# A nanobody against an Aquimarina DUF4375 protein

The starting design is a nanobody that rests against a mostly helical face of a DUF4375 domain-containing protein from Aquimarina, using all three CDR loops and part of its framework.

Target sequence, possibly one domain of the protein: MSISDLDQKWFDFTGQYVDKLNQNNGDWSQLTKEEQELAALWRLEMDVHNGGFLQFFTNWGIDCYEHAIRCLKKIGAKKSLDIIRSSFTVIDKYKEDKRLKAYFDLYKLISEDDHTQLDLLDNQYWELPDNIQELTFRVYQVR

Starting nanobody: QVQLVESGGGLVQPGRSLRLSCAASGYTGEPKRMAWYRQAPGKQRELVASIKDDSHIYYADSVKGRFTISRDNGKNTVYLQMNSLKPEDTAVYYCNVGTRFYWGQGTQVTVSS

Backbone model:
Amino acid sequence: MSISDLDQKWFDFTGQYVDKLNQNNGDWSQLTKEEQELAALWRLEMDVHNGGFLQFFTNWGIDCYEHAIRCLKKIGAKKSLDIIRSSFTVIDKYKEDKRLKAYFDLYKLISEDDHTQLDLLDNQYWELPDNIQELTFRVYQVR
Amino acid sequence: QVQLVESGGGLVQPGRSLRLSCAASGYTGEPKRMAWYRQAPGKQRELVASIKDDSHIYYADSVKGRFTISRDNGKNTVYLQMNSLKPEDTAVYYCNVGTRFYWGQGTQVTVSS
């Protein structure tokens, strides 16, 4: 089975729970705990590999982050978990900034030093430190 | 459905050059990040280079100064110019567009005398 086939299987498996979330108008409470975890993992992987942690947080916010870190912990993706927690520490500095009206404002508020830190964390995550698809299959039942 | 097709691999002598290309099809928009990864036998995939739509470029230390990534947004195509090739560069090279899901089938690069 090629790398492409494994990635397709993972995408289809996790993506069904994003579909369920979307069918429920983005309401996480309509999903079970495991469905939340897998939907958030899909969101994390799609956004971070496209535009980095800043894209992920600005698009999906803290609720998605909390479901995603629960998932990473459950599957044992320790290196990836450490990296995203570090990225959250950078983002969390801005939670009391009065200029932060919506997550999208982070793009304009992030200092140059913090942007550089996020870039470094993005690169660490992009190095693929954990085999997330294999860990996902190991922990969640795959049909 | 997004599909990625890598091309340009081959067998070359050390010190020579190759140019890889990867065409993406099935996209409804323009991907923000495109990247090249490689996998040598018995090793994990490693990031070689990436380029974002805002022109930020990353290179792995092992290829800095020798490899150049570029993109043609009009064709949804990413390129890797590989100069001064070394035996250590021998691997299957994969392009990646925006997510781990959008991997190509890979193109073999072999650098040996």
């Amino acid at each position: 089975m090629s790398i492409s086939d494994l990635d397709q299987k993972w995408f289809d498996f996790t993506g069904q729970y994003v579909d369920k979330l979307n069918q429920n108008n983005g309401d996480w409470s309509q999903l079970t705990k495991e469905e939340q975890e897998l939907a958030a993992l899909w969101r994390l992987e799609m956004d971070v590999h496209n535009g980095g942690f800043l894209q992920f947080f600005t698009n999906w916010g803290i609720d998605c982050y909390e479901h995603a870190i629960r998932c990473l912990k459950k599957i044992g993706a320790k290196k990836s978990l450490d990296i995203i927690r570090s990225s959250f520490t950078v983002i969390d500095k801005y939670k009391e900034d009065k200029r932060l009206k919506a997550y999208f404002d982070l793009y304009k508020l992030i200092s140059e030093d913090d942007h550089t830190q996020l870039d470094l964390l993005d690169n660490q995550y992009w190095e693929l430190p954990d085999n997330i698809q294999e860990l996902t299959f190991r922990v969640y039942q795959v049909r | 459905q997004v599909q990625l097709v890598e091309s340009g691999g081959g067998l070359v002598q050390p010190g020579r050059s190759l140019r890889l290309s990867c065409a993406a099809s099935g996209y409804t928009g323009e991907p923000k990040r495109m990247a090249w990864y490689r996998q040598a036998p018995g090793k994990q995939r490693e990031l070689v280079a990436s380029i974002k739509d805002d022109s930020h470029i990353y290179y792995a230390d092992s290829v800095k100064g020798r490899f150049t990534i570029s993109r043609d947004n009009g064709k949804n195509t990413v390129y890797l110019q590989m100069n001064s090739l070394k035996p250590e560069d021998t691997a299957v090279y994969y392009c990646n567009v925006g997510t781990r899901f959008y991997w190509g089938q890979g193109t073999q690069v072999t650098v040996s005398s």

The structures, like every gain, loss or neutral effect described here, are computational estimates rather than measurements. Numbering is sequential along each chain, not by an antibody scheme, and residues belong to the nanobody unless marked as the target's.

In CDR1, K32 and R33 gather around target H49 and N50, with R33 also reaching target W126. In CDR2, K52 lies against that tryptophan and Y58 hydrogen-bonds to target E127. CDR3 offers a backbone hydrogen bond from G98 to target N50, a salt bridge from R100 to target E45, and packing from F101 against target Q8 and F11. Framework residues Y37, R45, L47 and W103 extend the interface to target I3, D7 and W126–L128.

Each round alters the incumbent, the best design so far, and is compared with it.

## CDR3 and the neighbouring loops

Round 1 introduces Y58T/G98Y/F101S, which ranks far lower. No reliable bound arrangement emerges. The substitutions remove the aromatic rings that meet target N123 and F11, and put a large ring where glycine approaches target N50. Any of these could be responsible, and the starting design remains the incumbent.

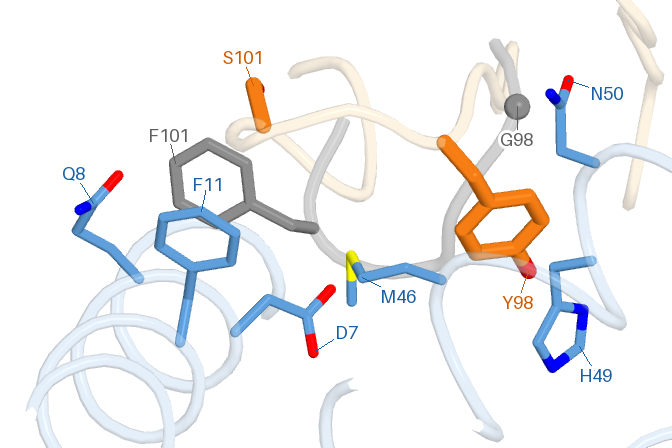
F101S and G98Y are overlaid on the earlier pose near target F11 and N50, with old side chains gray, new ones orange and target residues blue. Throughout, dashed lines are the polar contacts of just the one model drawn; some don't hold up in repeat predictions, and the text doesn't count them.

In round 2, R100F/F101Y is predicted to be helpful and becomes the incumbent. Position 100 gives up its salt bridge to target E45 and its contact with target L128, but still lies against target H49. Y101 keeps target F11 and trades target Q8 for M46. Aromatic packing may suit this patch better than an ion pair does, although neither substitution is tested alone.

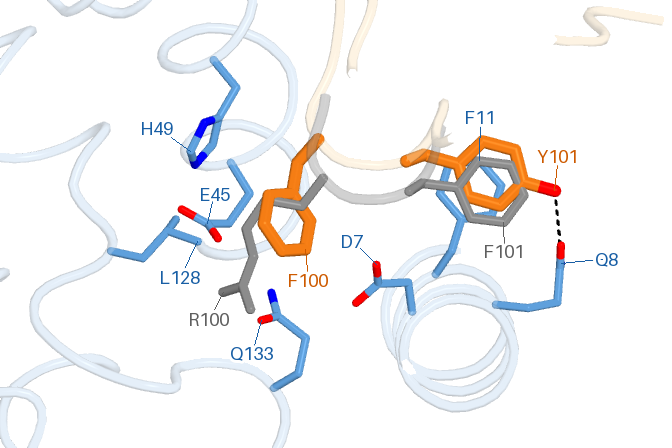
F101Y and R100F are shown with target F11, E45, H49 and L128.

K32G/D54R/Y102I, in round 3, ranks higher and is carried forward. G32 loses the lysine's packing on target N50 but retains the backbone hydrogen bond, while positions 54 and 102 have no lasting target contact before or after. Elsewhere, K52 gains packing and a backbone-directed hydrogen bond at target G51, and H56 bonds to target D119. CDR2 may be settling more closely, though which substitution allows this is unclear.

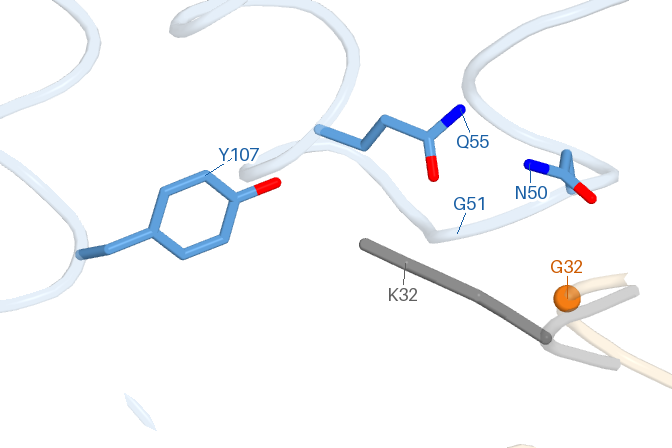
K32G is shown beside target N50, G51 and Q55.

## Around target H49 and N50

Round 4 tries R33Q/S50R/G98N and ranks far lower, with no dependable pose. In the incumbent, R33 hydrogen-bonds to the backbones of target H49 and N50 and stretches alongside target W126. Glutamine has less reach and no charge, while the other two substitutions enlarge small residues that only graze the target. Lost contacts and crowding are both plausible.

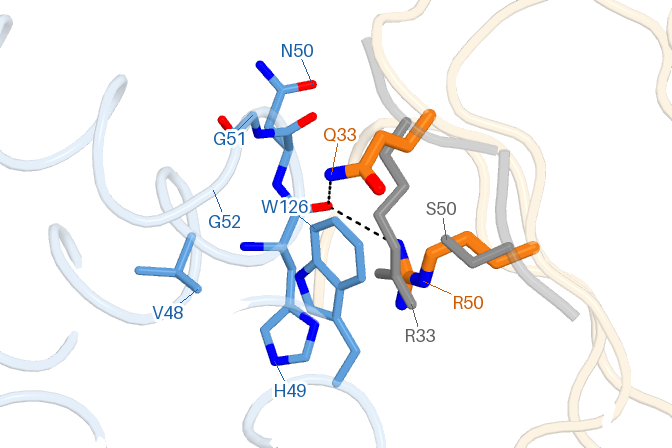
R33Q and S50R are shown near target H49, N50 and W126.

G98T stands alone in round 5 and is predicted to be very harmful. G98 only brushes target H49 and N50, yet with threonine the nanobody cannot be placed reliably. A branched side chain may not fit here, or the loop may need a backbone shape that glycine adopts more easily.

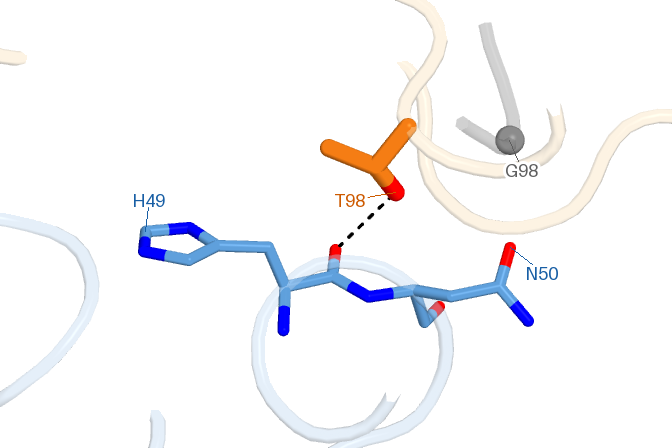
G98T is shown beside target H49 and N50.

Round 6 makes another single substitution, G98N, which ranks far lower. Asparagine makes only glancing contact with target M46, H49 and N50. Meanwhile, K52 loses its hydrogen bond to target G51, and H56 loses its contacts with target D119 and D122. A side chain at position 98 apparently disturbs how the nanobody sits as far away as CDR2.

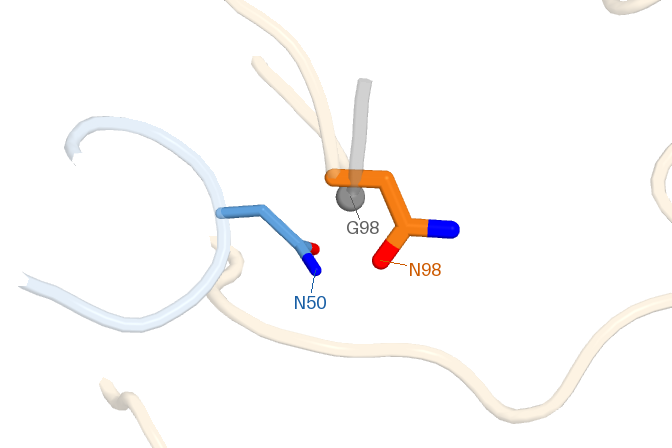
G98N is shown next to target N50.

With T99I in round 7, the design ranks higher and takes over as incumbent. Threonine only skims target M46, and isoleucine has no persistent target contact. The backbone of G98 regains a hydrogen bond to target N50, while G32 loses its own and K52 loses its bond to target G51. An effect on the shape of CDR3 is possible, but these exchanges do not clearly explain the gain.

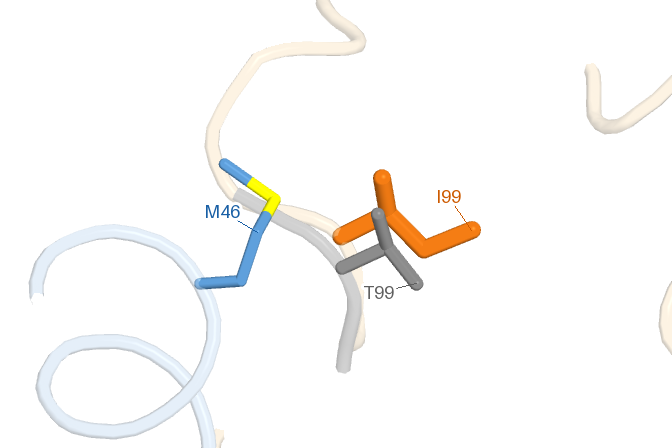
T99I is shown near target M46.

## CDR1 and CDR2 beside target W126

Round 8 combines R33F/S50I/Y58S, a set predicted to be very harmful. No trustworthy pose results. Phenylalanine cannot supply arginine's side-chain hydrogen bonding, isoleucine adds bulk near target W126, and serine removes the ring that rests on target N123 and E127. Their separate costs are unknown.

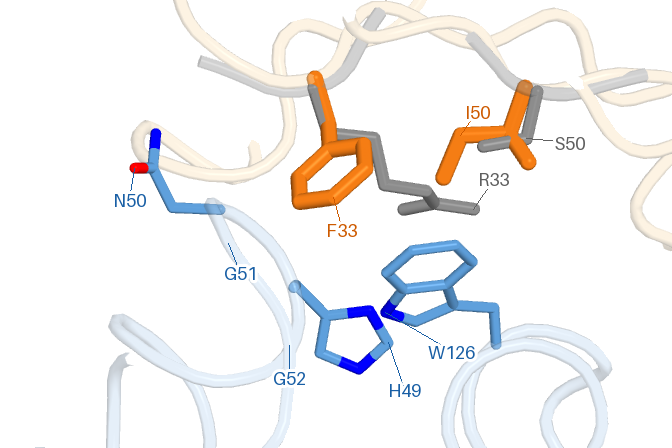
R33F and S50I are overlaid on the earlier pose near target H49, N50 and W126.

G32N/R33Y/G98Q ranks far lower in round 9, and its placement is uncertain. All three positions border target N50, where R33 and G98 make backbone hydrogen bonds. New side chains on both glycines, with a rigid ring replacing arginine, may obstruct that close approach.

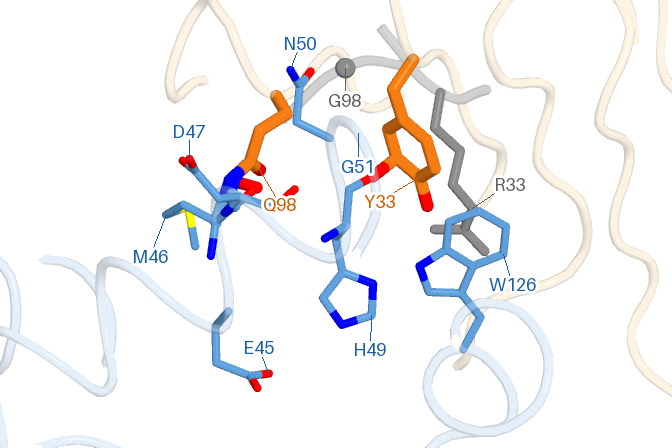
R33Y and G98Q are shown around target H49, N50 and G51.

Round 10 brings H56N/Y58G/G98E, predicted to be very harmful. Again there is no convincing pose. In the incumbent, H56 hydrogen-bonds to target D119 and N123 and lies against target D122 and W126, while Y58 bonds to target E127. Removing both rings probably weakens contact with this helix, but the change at position 98 could account for the result by itself.

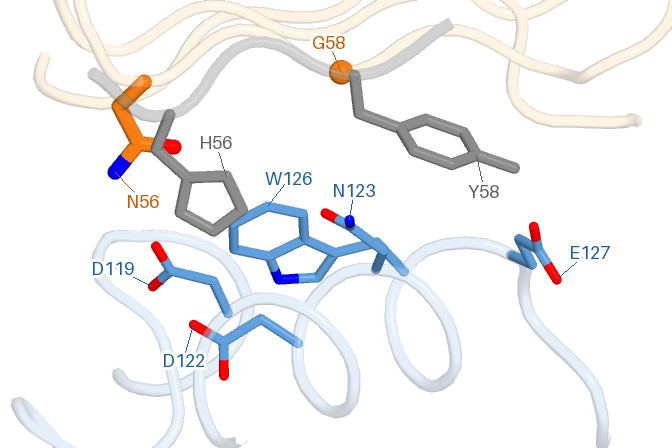
H56N and Y58G are overlaid on the earlier pose beside target D119, N123, W126 and E127.

D53N, in round 11, is predicted to be harmless, ranking about level with the incumbent, which stays. Neither residue holds a contact with the target, so the charge here seems to matter little. The backbone hydrogen bond to target N50 shifts from G98 back to G32, and K52 again bonds to target G51. This reverses the exchange of round 7, suggesting that the two patterns are similarly acceptable.

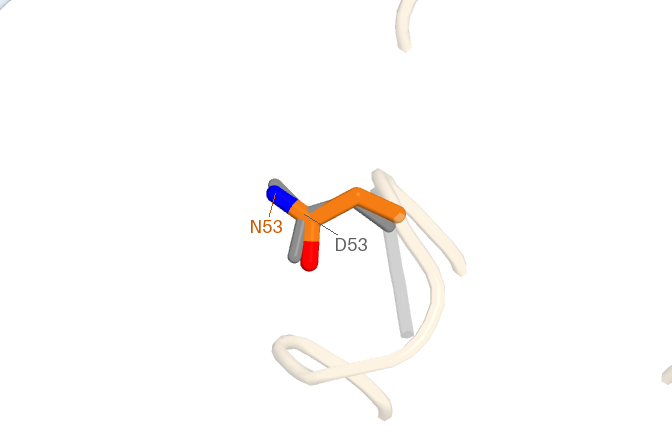
D53N is shown with no target residue close enough to be drawn.

In round 12, G32L/R33K/G98D ranks far lower and yields no credible pose. Lysine preserves the charge of R33 but lacks its flat, hydrogen-bonding guanidinium group. Leucine and aspartate also add bulk at the glycines beside target N50, so the lysine cannot be singled out.

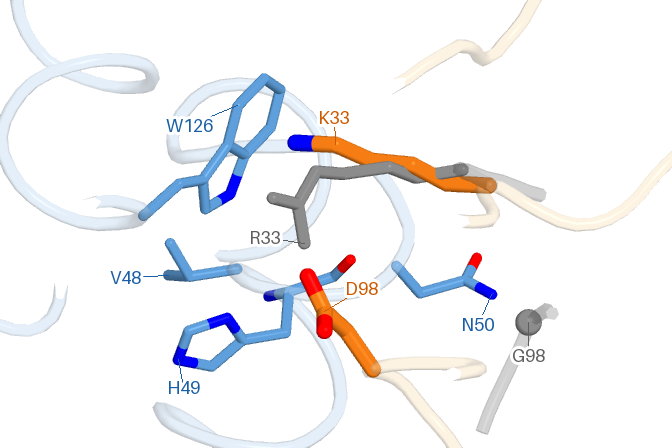
R33K and G98D are overlaid on the earlier pose near target H49, N50 and W126.

## Position 33 and the CDR3 contact patch

R33T/F100P/Y101E is predicted to be very harmful in round 13, leaving the binding mode unresolved. In the current incumbent, F100 lies against target H49 and L128. Y101 nestles among target D7, W10, F11, E45, M46 and Q133, hydrogen-bonding to the E45 and Q133 of that site. Glutamate would bring negative charge near acidic residues, proline constrains the loop, and threonine lacks the reach of R33.

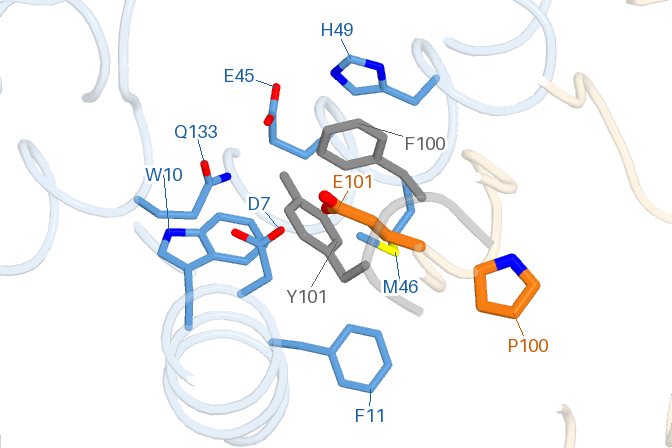
Y101E and F100P are overlaid on the earlier pose near target W10, F11, E45 and H49.

Round 14 pairs two changes as R33K/H56F and ranks far lower. K33 still touches target H49 and W126 and keeps the backbone bond to target N50, but no longer packs against that asparagine. F56 touches only target D119, without histidine's hydrogen bonds. New contacts form from S50 to target N123 and W126, as does a salt bridge from K52 to target D119, but Y58, G98 and Y101 each give up an interaction. Preserving charge at one position and a ring at the other appears insufficient.

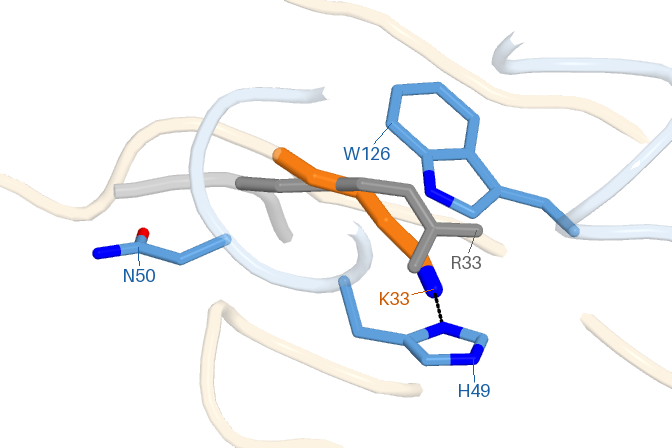
R33K is shown with target H49, N50 and W126.

For round 15, R33I/Y58N/Y101F ranks far lower, with no well-defined pose. Phenylalanine keeps the ring at position 101 but drops the hydroxyl suited to target E45 and Q133. The starting design accommodates phenylalanine there, so the loss of R33 and Y58 may matter more.

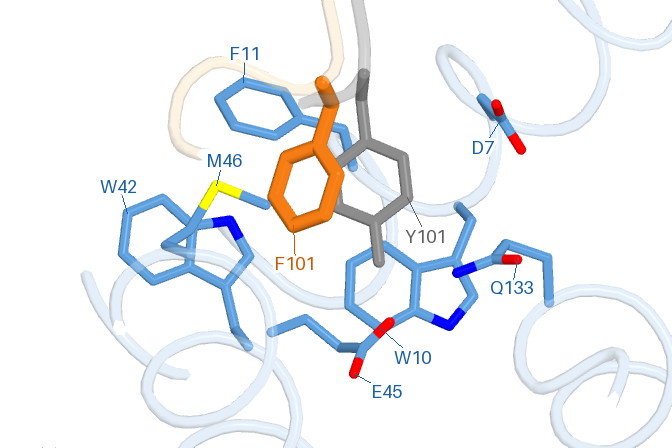
Y101F is overlaid on the earlier pose among target W10, F11, E45, M46 and Q133.

The round 16 set, G32A/R33K/Y101A, is predicted to be very harmful. The nanobody finds no clear position on the target. Alanine would leave the tyrosine's site beside target W10, F11 and M46 largely empty, while the other substitutions alter the approach to target N50.

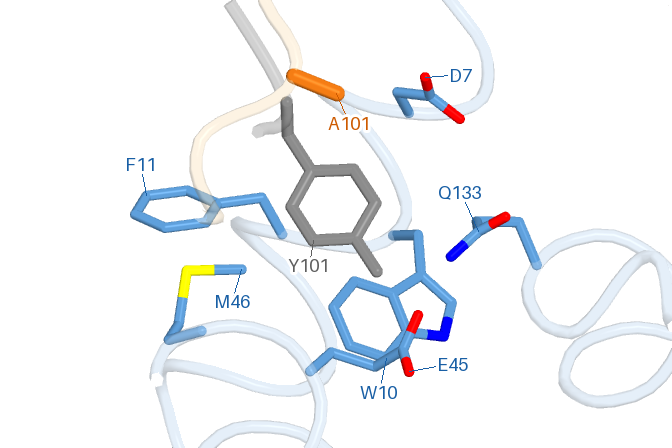
Y101A is overlaid on the earlier pose near target W10, F11 and M46.

Round 17 tests G32Q/F100T/Y101I, which ranks far lower. Q32 gains contact with target N50 and a hydrogen bond to target Q55, and I102 now meets target Q8. However, T100 only grazes target M46, and I101 keeps just target W10 and M46, without tyrosine's hydrogen bonds. R33 also loses its backbone bond to target N50, R45 its salt bridge to target D7, and H56 its packing on target D119. Even with R33 and G98 present, the smaller CDR3 side chains seem unable to sustain the interface.

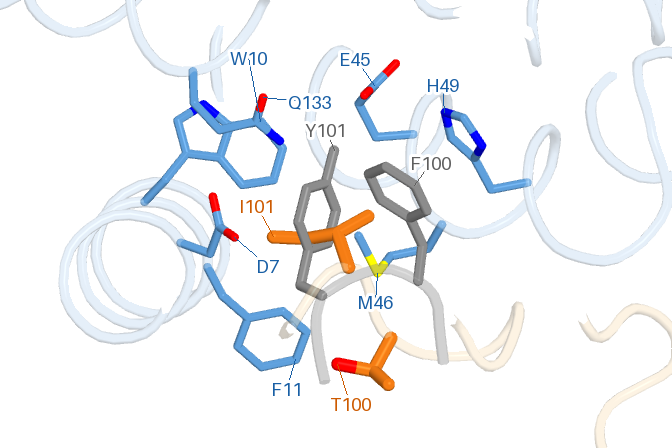
Y101I and F100T are shown with target W10, F11, M46 and H49.

## What the target asks of a binder

The best design overall is the incumbent from round 7, carrying K32G/D54R/T99I/R100F/F101Y/Y102I. It ranks far higher than the start and has a confidently predicted interface.

Final nanobody: QVQLVESGGGLVQPGRSLRLSCAASGYTGEPGRMAWYRQAPGKQRELVASIKDRSHIYYADSVKGRFTISRDNGKNTVYLQMNSLKPEDTAVYYCNVGIFYIWGQGTQVTVSS

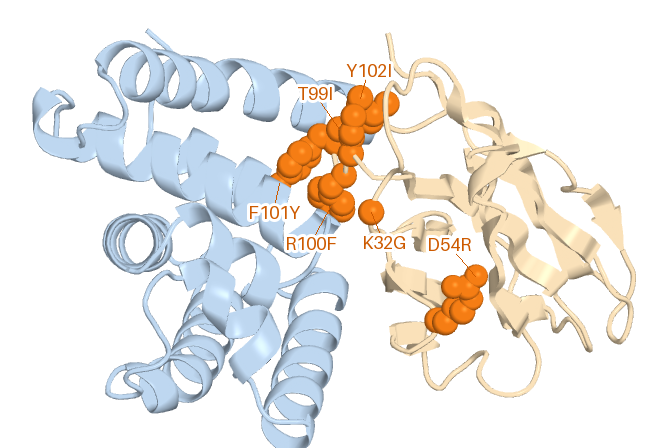
The final complex shows the target in pale blue, the nanobody in pale orange and side chains that differ from the start as orange spheres.

The predictions favor aromatic residues in CDR3: phenylalanine at position 100 against target H49 and L128, and tyrosine at 101, whose ring meets target W10, F11 and M46 while its hydroxyl suits target E45 and Q133. Beside target N50 they favor glycine at 98, the best-isolated preference, and arginine at 33, which bridges to target W126. Every replacement of R33 ranks far lower, though always in company with other substitutions.

Along the target helix from D119 to E127, the models favor rings that can hydrogen-bond, as H56 and Y58 do, with the same caveat. Framework residues Y37, R45, L47 and W103 complete the modelled interface but are never varied. Isoleucine at 99 is favored despite making no steady contact, and position 53 tolerates losing its charge.

The changes to avoid, by these predictions, are a side chain at position 98 and combinations that replace R33, remove the polar rings of CDR2 or shrink the aromatic pair in CDR3.